# Mutating a minibinder against a DUF4142 protein

The target was a DUF4142 domain-containing protein from Bacteroidota.

Target sequence: MKYRSLFFLYAITFLFACKTIEPNKNEVRVERKNAAKAEKGKVNKDIADFLVSAADGRMMGMKQGKLAVLKGTTSEIRAYGQLMESDQAKMLKVIKKLAKKRKITLPRIISAEKEDGFKDLTAKSDKAFDKKFIKMMKIDHKRDIKEFKNAREFNDPEIKAFAEEYLPMIQSHLDKLDGLKD

Starting minibinder sequence: MSERRRRRRELFREVEEAAEDNNESAAYRALYRLLDLEDDDDDDDDDDNAEFESLLDRGIEIADRIQ

Predicted structure:
Amino acid sequence: MKYRSLFFLYAITFLFACKTIEPNKNEVRVERKNAAKAEKGKVNKDIADFLVSAADGRMMGMKQGKLAVLKGTTSEIRAYGQLMESDQAKMLKVIKKLAKKRKITLPRIISAEKEDGFKDLTAKSDKAFDKKFIKMMKIDHKRDIKEFKNAREFNDPEIKAFAEEYLPMIQSHLDKLDGLKD
Amino acid sequence: MSERRRRRRELFREVEEAAEDNNESAAYRALYRLLDLEDDDDDDDDDDNAEFESLLDRGIEIADRIQ
């Protein structure tokens, strides 16, 4: 049942292309390279997908953090932005090491979906910026928590240890959002 | 206004459909696009704003429960 659903999900993603944001060239290249390596048994595809998604999320979090430092209207939001810049960079450094060791190709820029969300956030100002930023952080960190929890189940001790080590940090990022309201 | 309300509801349904298919990636993609339809400054009335907040909160909950 779950295997059938997973296979079907990949097929549905392709069918929805006409209503979705097209992947950028970097996304297409990264997927193509990792899929080819996985077909040859040189890369675990599930681990590659996790590291690619995690890298994309860290790069986005750093960009959002920098923007919040510049545009946040309260010292609390600007401080949260600084936290995103530092903590997301720390995780990205580890992700790069894990991927290099496994010969997994990582994206160099954020995904087209994230770039579109980032452009919308950049267009906001004053309280509208603060409001969108907090909502994006909530969605992003909940997504991260689910992805990192799933990564604990991979048959790879280093990936499992990485996910376990950083889940408390991600949870702390999510919890701190409650203090940023208003 | 009517178009934005319709598009918001479509994106929420996309979150639901992704969840039924156990497609976490598609669910969060739809959530991001739903969030981008928040109108903060010009033409939404209180009822439209309340509906948007409800759809967003429900969408986040649905995506969070995907196994």
């Amino acid at each position: 049942m779950k295997y059938r659903s997973l296979f079907f999900l990949y097929a549905i993603t392709f069918l929805f292309a006409c209503k979705t944001i097209e992947p950028n060239k970097n996304e297409v290249r990264v997927e193509r390279k990792n899929a080819a390596k996985a077909e040859k048994g040189k890369v675990n595809k599930d681990i590659a997908d996790f590291l690619v998604s995690a890298a994309d999320g860290r790069m986005m979090g750093m960009k959002q953090g920098k923007l919040a430092v510049l545009k946040g209207t309260t010292s609390e939001i600007r401080a949260y932005g600084q936290l995103m810049e530092s903590d997301q960079a720390k995780m990205l450094k580890v992700i790069k090491k894990l991927a290099k060791k496994r010969k997994i190709t990582l994206p160099r820029i954020i995904s087209a979906e994230k770039e579109d969300g980032f452009k919308d956030l950049t267009a906001k100002s004053d309280k509208a910026f603060d409001k969108k930023f907090i909502k994006m952080m909530k969605i992003d960190h909940k997504r991260d928590i689910k992805e990192f929890k799933n990564a604990r189940e991979f048959n790879d001790p280093e990936i499992k240890a990485f996910a376990e080590e950083y889940l408390p940090m991600i949870q702390s990022h999510l919890d701190k959002l409650d203090g940023l309201k208003d | 206004m009517s178009e934005r309300r319709r598009r918001r509801r479509e994106l929420f349904r996309e979150v639901e459909e992704a969840a039924e298919d156990n497609n976490e990636s598609a669910a969060y993609r739809a959530l991001y696009r739903l969030l981008d339809l928040e109108d903060d400054d010009d033409d939404d009335d209180d009822d439209d704003n309340a509906e948007f907040e409800s759809l967003l909160d429900r969408g986040i909950e649905i995506a969070d429960r995907i196994q």

Every structure and binding outcome here was computed, and none was measured.

1. The outcome of Leu37→Thr was a predicted gain in binding. Neither side chain, at the end of the binder's second helix, made steady contact with the target, and nearby binder Leu35 stopped resting against target Lys132. The contacts did not explain the gain, but this mutant became the reference, the design to build on and beat.

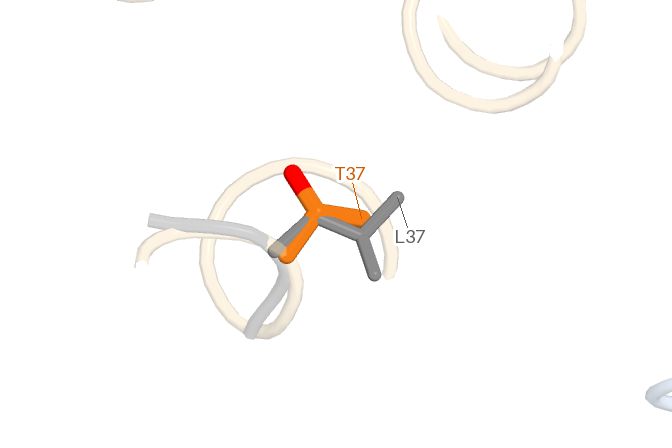
Leu37→Thr, with the old side chain gray and the new one orange; target residues, blue in other close-ups, are too distant to be drawn. The close-ups each come from a single predicted structure, whose polar contacts are dashed; the text counts only contacts that most of the models share.

2. Glu53→Gln versus the reference: equivalent in predicted binding. On the third helix, a salt bridge to target Lys135 became a hydrogen bond, and the binder shifted on the target. A neutral polar partner for that lysine seemed to serve about as well as a charged one. The reference kept Glu53.

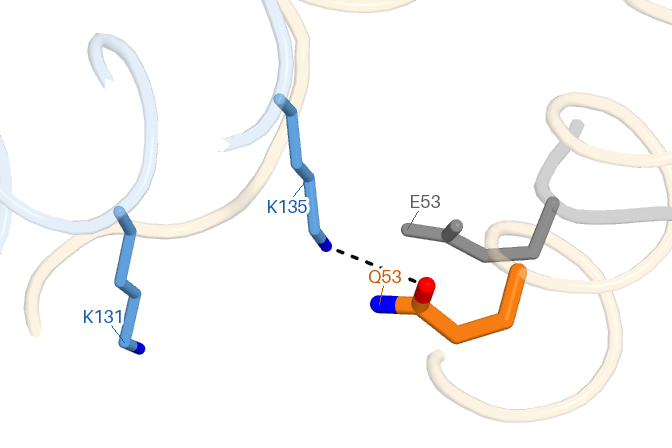
Glu53→Gln beside target Lys131 and Lys135.

3. The Arg5→Glu + Arg29→Ala + Ile66→Leu mutant was one to drop, predicted to bind far worse. Binder Arg29, on the second helix, had lain against target Glu113, while binder Ile66, near the chain's end, had made a backbone hydrogen bond to target Lys146. Arg5, on the binder's first helix, had no steady contact. The mutant could not be placed reliably, and no single mutation could be blamed.

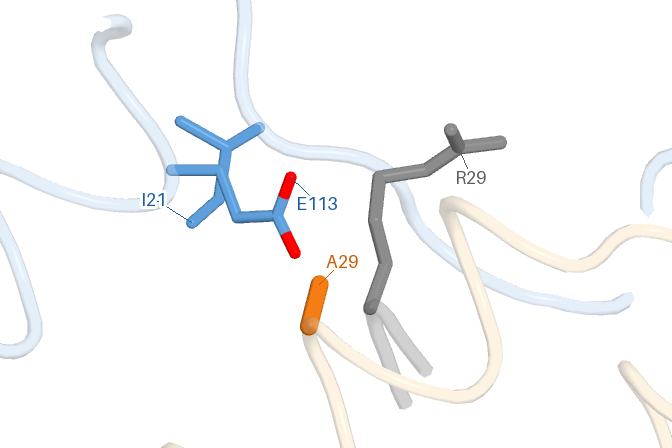
Arg29→Ala with target Ile21 and Glu113.

4. For Tyr28→Gln + Arg33→Asn + Asp40→Leu, predicted affinity was far lower than the reference's. On the binder's second helix, Tyr28 had covered target Ile139 and Arg143, while Arg33 only grazed the target. Binder Asp40, in the following loop, had paired with target Lys124. Losing the aromatic ring or the charge pair may explain why this discarded mutant had no convincing fit.

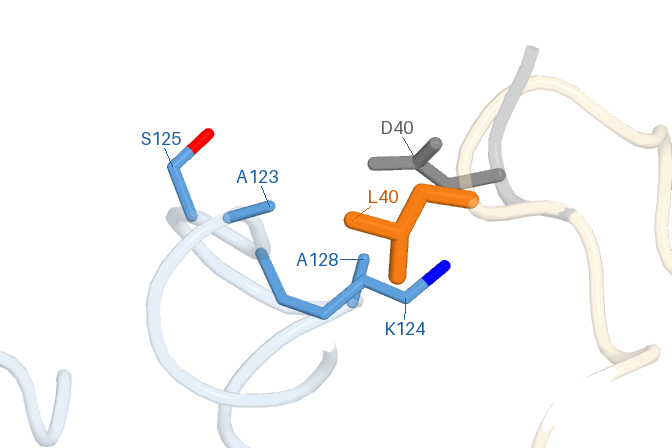
Asp40→Leu near target Lys124 and Ala128.

5. The short version for Tyr28→Met + Glu38→Asp + Leu56→Asn: much worse predicted binding, with no dependable placement. The binder again lost its Tyr28 ring. It also shortened the loop side chain that had reached target Lys131 and Lys135, and put a polar group where its third-helix Leu56 had leaned on the same Lys135. Any of these could have hurt, and none was kept.

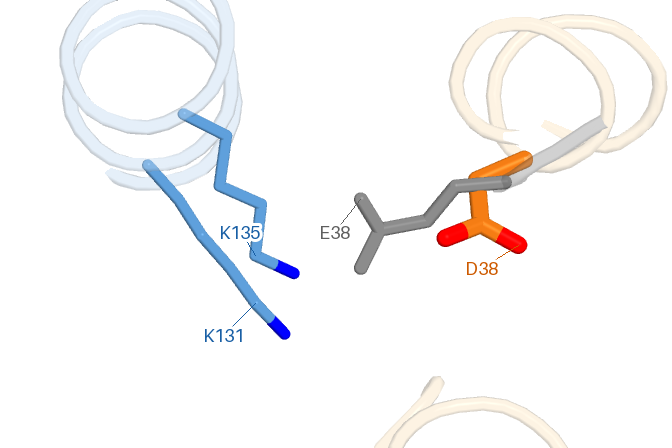
Glu38→Asp with target Lys131 and Lys135.

6. With Leu31→Ala, modelled binding weakened sharply. This second-helix leucine had packed against target Ile139, and trimming it to a methyl group was enough to leave the binder's position uncertain. Hydrophobic bulk here probably supported the interface, the binder's own fold, or both. Leucine stayed.

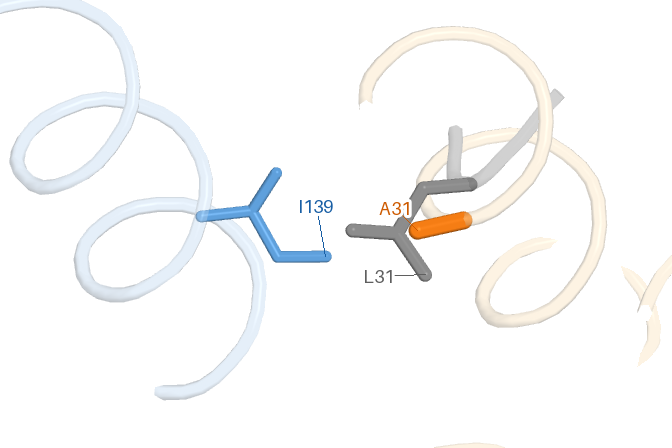
Leu31→Ala next to target Ile139.

7. The outcome of Glu38→Gln was a gain in predicted binding. The loop glutamate had formed salt bridges with target Lys131 and Lys135. Glutamine instead hydrogen-bonded to the backbone of target Ala128 and lay against target Lys132. An amide can donate a hydrogen bond where a carboxylate cannot, which may have helped, even though binder Tyr32 lost some packing. This became the reference.

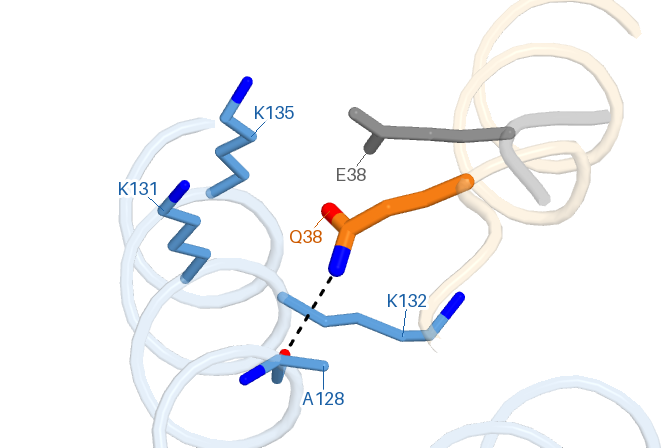
Glu38→Gln among target Ala128, Lys131, Lys132 and Lys135.

8. Asp45→Gln versus the reference: much stronger in the prediction, and carried forward. Neither residue at this loop position touched the target steadily, but a salt bridge appeared between binder Asp57 and target Lys135. Removing a charge from a long run of aspartates may have eased repulsion within the binder, so the benefit was probably indirect.

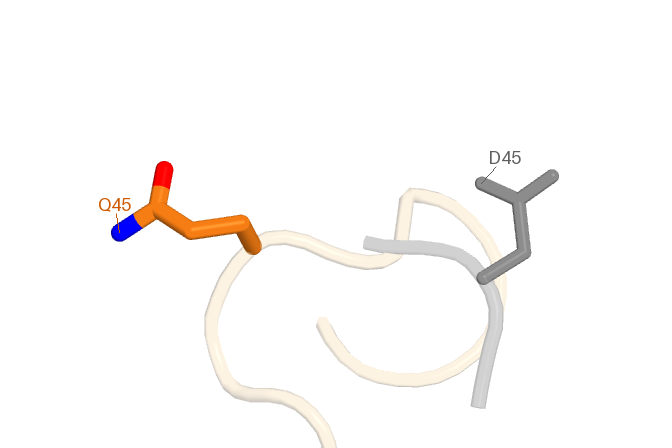
Asp45→Gln, with no target residue close enough to draw.

9. The Arg33→Lys mutant was dropped, as it was predicted to bind worse. The second-helix arginine had only brushed target Cys18 and Thr20, whereas lysine made a hydrogen bond to the backbone of target Lys19. Meanwhile, binder Asp57 lost its bridge to target Lys135. A new local bond evidently did not guarantee a better interface overall.

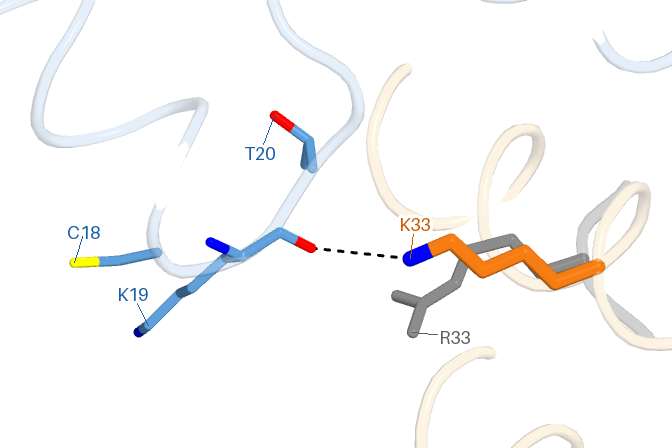
Arg33→Lys beside target Cys18, Lys19 and Thr20.

10. For Asp36→Leu + Asp42→Tyr + Ile60→Arg, computed affinity was far below the reference's, and no trustworthy complex emerged. Binder Asp36, on the second helix, and Asp42, in the loop, had paired with target Lys132 and Lys131 respectively. Binder Ile60, on the third helix, had sat against target Lys138, Ile139 and Lys142. Removing two acids and adding a positive charge probably suited this lysine-rich surface poorly. The reference stood.

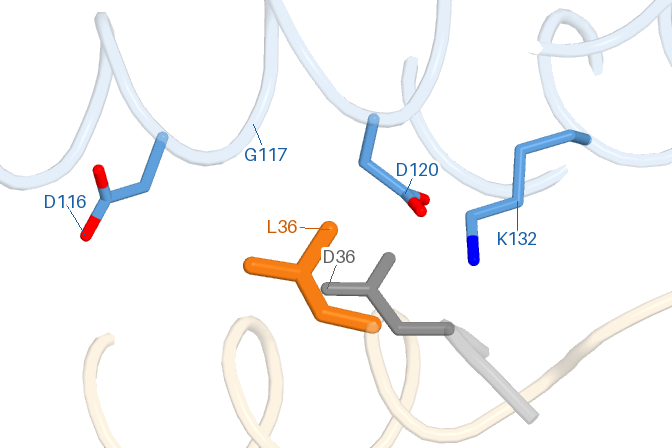
Asp36→Leu with target Asp116, Gly117, Asp120 and Lys132.

11. The short version for Ala50→Arg + Ile60→Thr + Asp64→Leu: better predicted binding, and a new reference. All three lay on the binder's third helix. Position 50 still had no steady contact, and Thr60 only skimmed target Ile139 and Lys142. Leu64 gave up a salt bridge to target Lys142 but packed along both that lysine and target Lys146, keeping its backbone hydrogen bond to the latter. Lysine's hydrocarbon stem can suit a nonpolar neighbour.

The binder also shifted, so that its Glu17 paired with target Lys19 and its Glu24 switched from target Lys146 to Arg143. No one mutation could be credited.

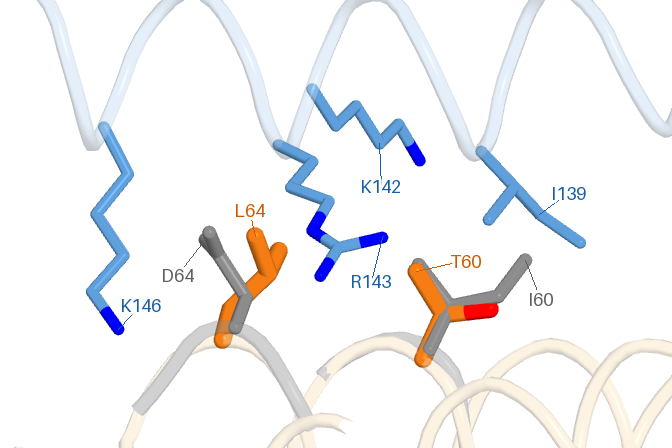
Asp64→Leu and Ile60→Thr with target Ile139, Lys142, Arg143 and Lys146.

12. With Leu56→Pro, predicted binding fell steeply, and the binder had no clear resting place. The leucine had rested on target Lys135. Proline lacks the backbone hydrogen that a helix uses for bonding, so it probably distorted the third helix as well as removing that contact. It was not kept.

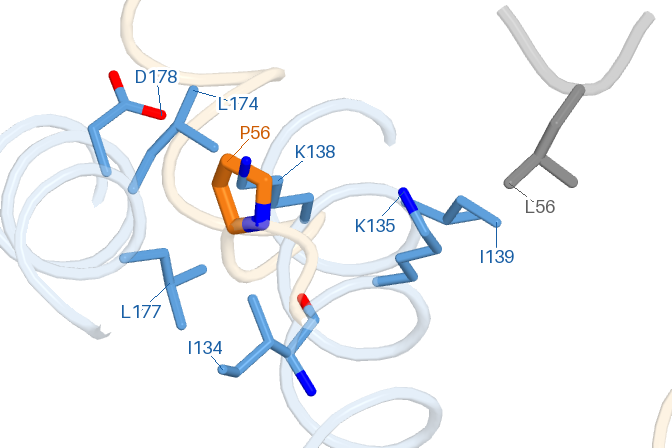
Leu56→Pro near target Ile134, Lys135, Lys138 and Ile139.

13. The outcome of Asp21→Tyr + Tyr28→Asp + Tyr32→Asn was a large predicted loss of binding, without a reliable structure of the complex. Binder Tyr28 had covered target Ile139 and Arg143. Binder Tyr32 had lain over target Gly117 and Met136 while hydrogen-bonding to target Asp140. Since Asp21, on the binder's first helix, had no steady contact, losing the two rings was the likeliest cause, though that was not tested separately. The mutant was set aside.

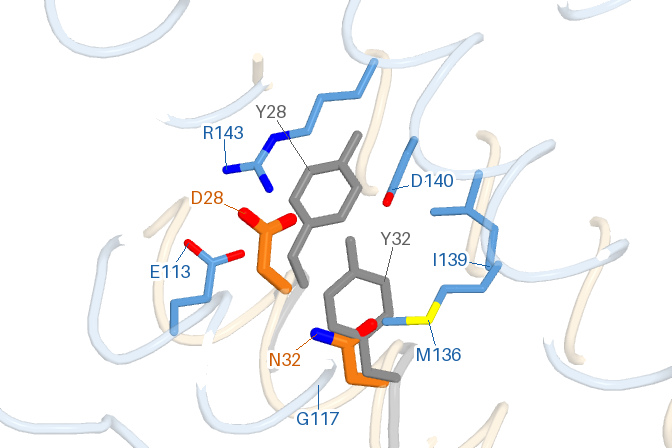
Tyr32→Asn and Tyr28→Asp with target Gly117, Met136, Ile139, Asp140 and Arg143.

14. Glu20→Ala versus the reference: about equal in modelled binding. This first-helix position had no lasting contact with the target before or after, which fitted the neutral result. The reference was unchanged.

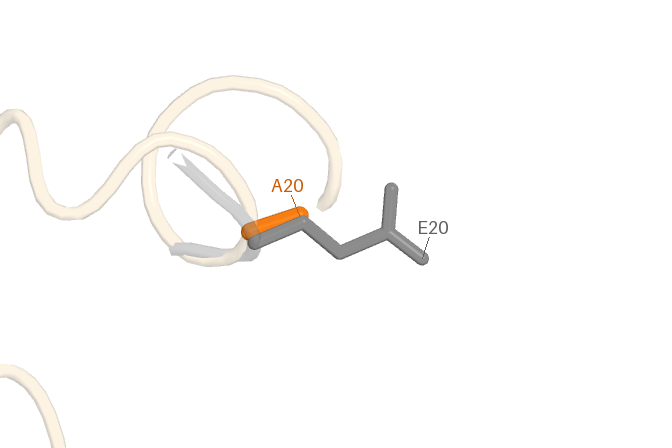
Glu20→Ala, with no target residue near enough to show.

15. The Glu17→Gln mutant brought no real gain or loss in predicted binding. The first helix lost its salt bridge to target Lys19, and binder Arg33 lost one to target Asp116. Both were apparently dispensable, as exposed charge pairs often are when water competes for them. Glutamate stayed.

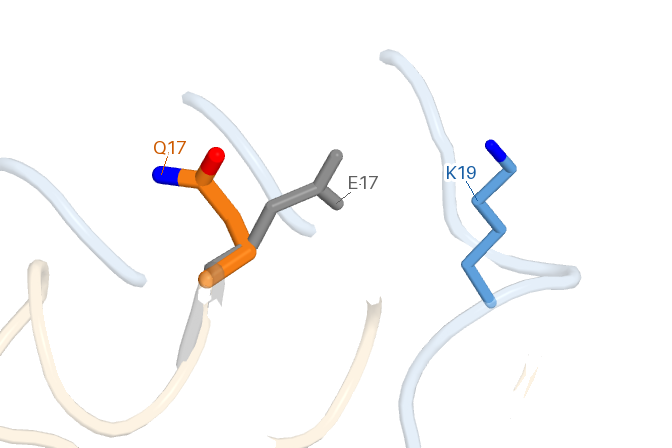
Glu17→Gln beside target Lys19.

16. For Ile66→Val, expected affinity was about the same as the reference's. The hydrogen bond to target Lys146 survived, presumably because it used the binder's backbone and did not need the longer side chain. Binder Arg33 again lost its bridge to target Asp116 at no evident cost. The mutation was not adopted.

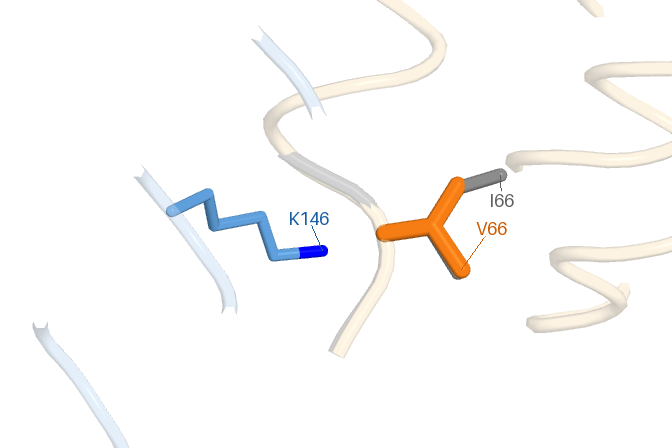
Ile66→Val beside target Lys146.

The best design overall was mutant 11, carrying Leu37→Thr + Glu38→Gln + Asp45→Gln + Ala50→Arg + Ile60→Thr + Asp64→Leu. It was predicted to bind far better than the starting design, with a confidently modelled interface.

Final sequence: MSERRRRRRELFREVEEAAEDNNESAAYRALYRLLDTQDDDDDDQDDDNREFESLLDRGTEIALRIQ

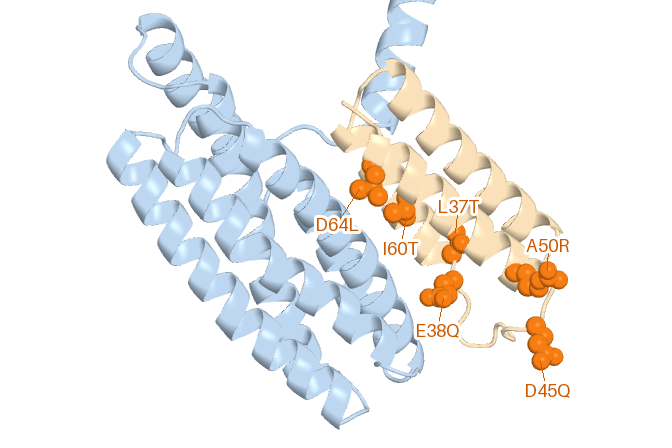
The final complex, with the target pale blue, the binder pale orange and the side chains that differ from the start as orange spheres.

Against this target, the predictions favored large aromatic and hydrophobic side chains on the binder's second helix: Tyr28 and Leu31 against target Ile139, and Tyr32 and Leu35 against target Met136, with Tyr32 also hydrogen-bonding to target Asp140. Leu31 had the most direct support, since the tyrosines were changed only in combinations and Leu35 never was.

Around that core, they favored a mixture of partners for the target's basic residues. The best design had acids at binder positions 24, 36 and 53, although glutamine also served at 53, and leucines at 56 and 64 lying along target lysines. Neutral glutamine was preferred to the original acids at loop positions 38 and 45, and threonine to leucine at 37, so even positions without steady contacts mattered.

The predictions argued against alanine at binder position 31, proline at 56 and lysine at 33. They also disfavored combinations that removed the binder's interface tyrosines, its Arg29, or its Asp36 and Asp42, though the share of each mutation in those losses remained unknown.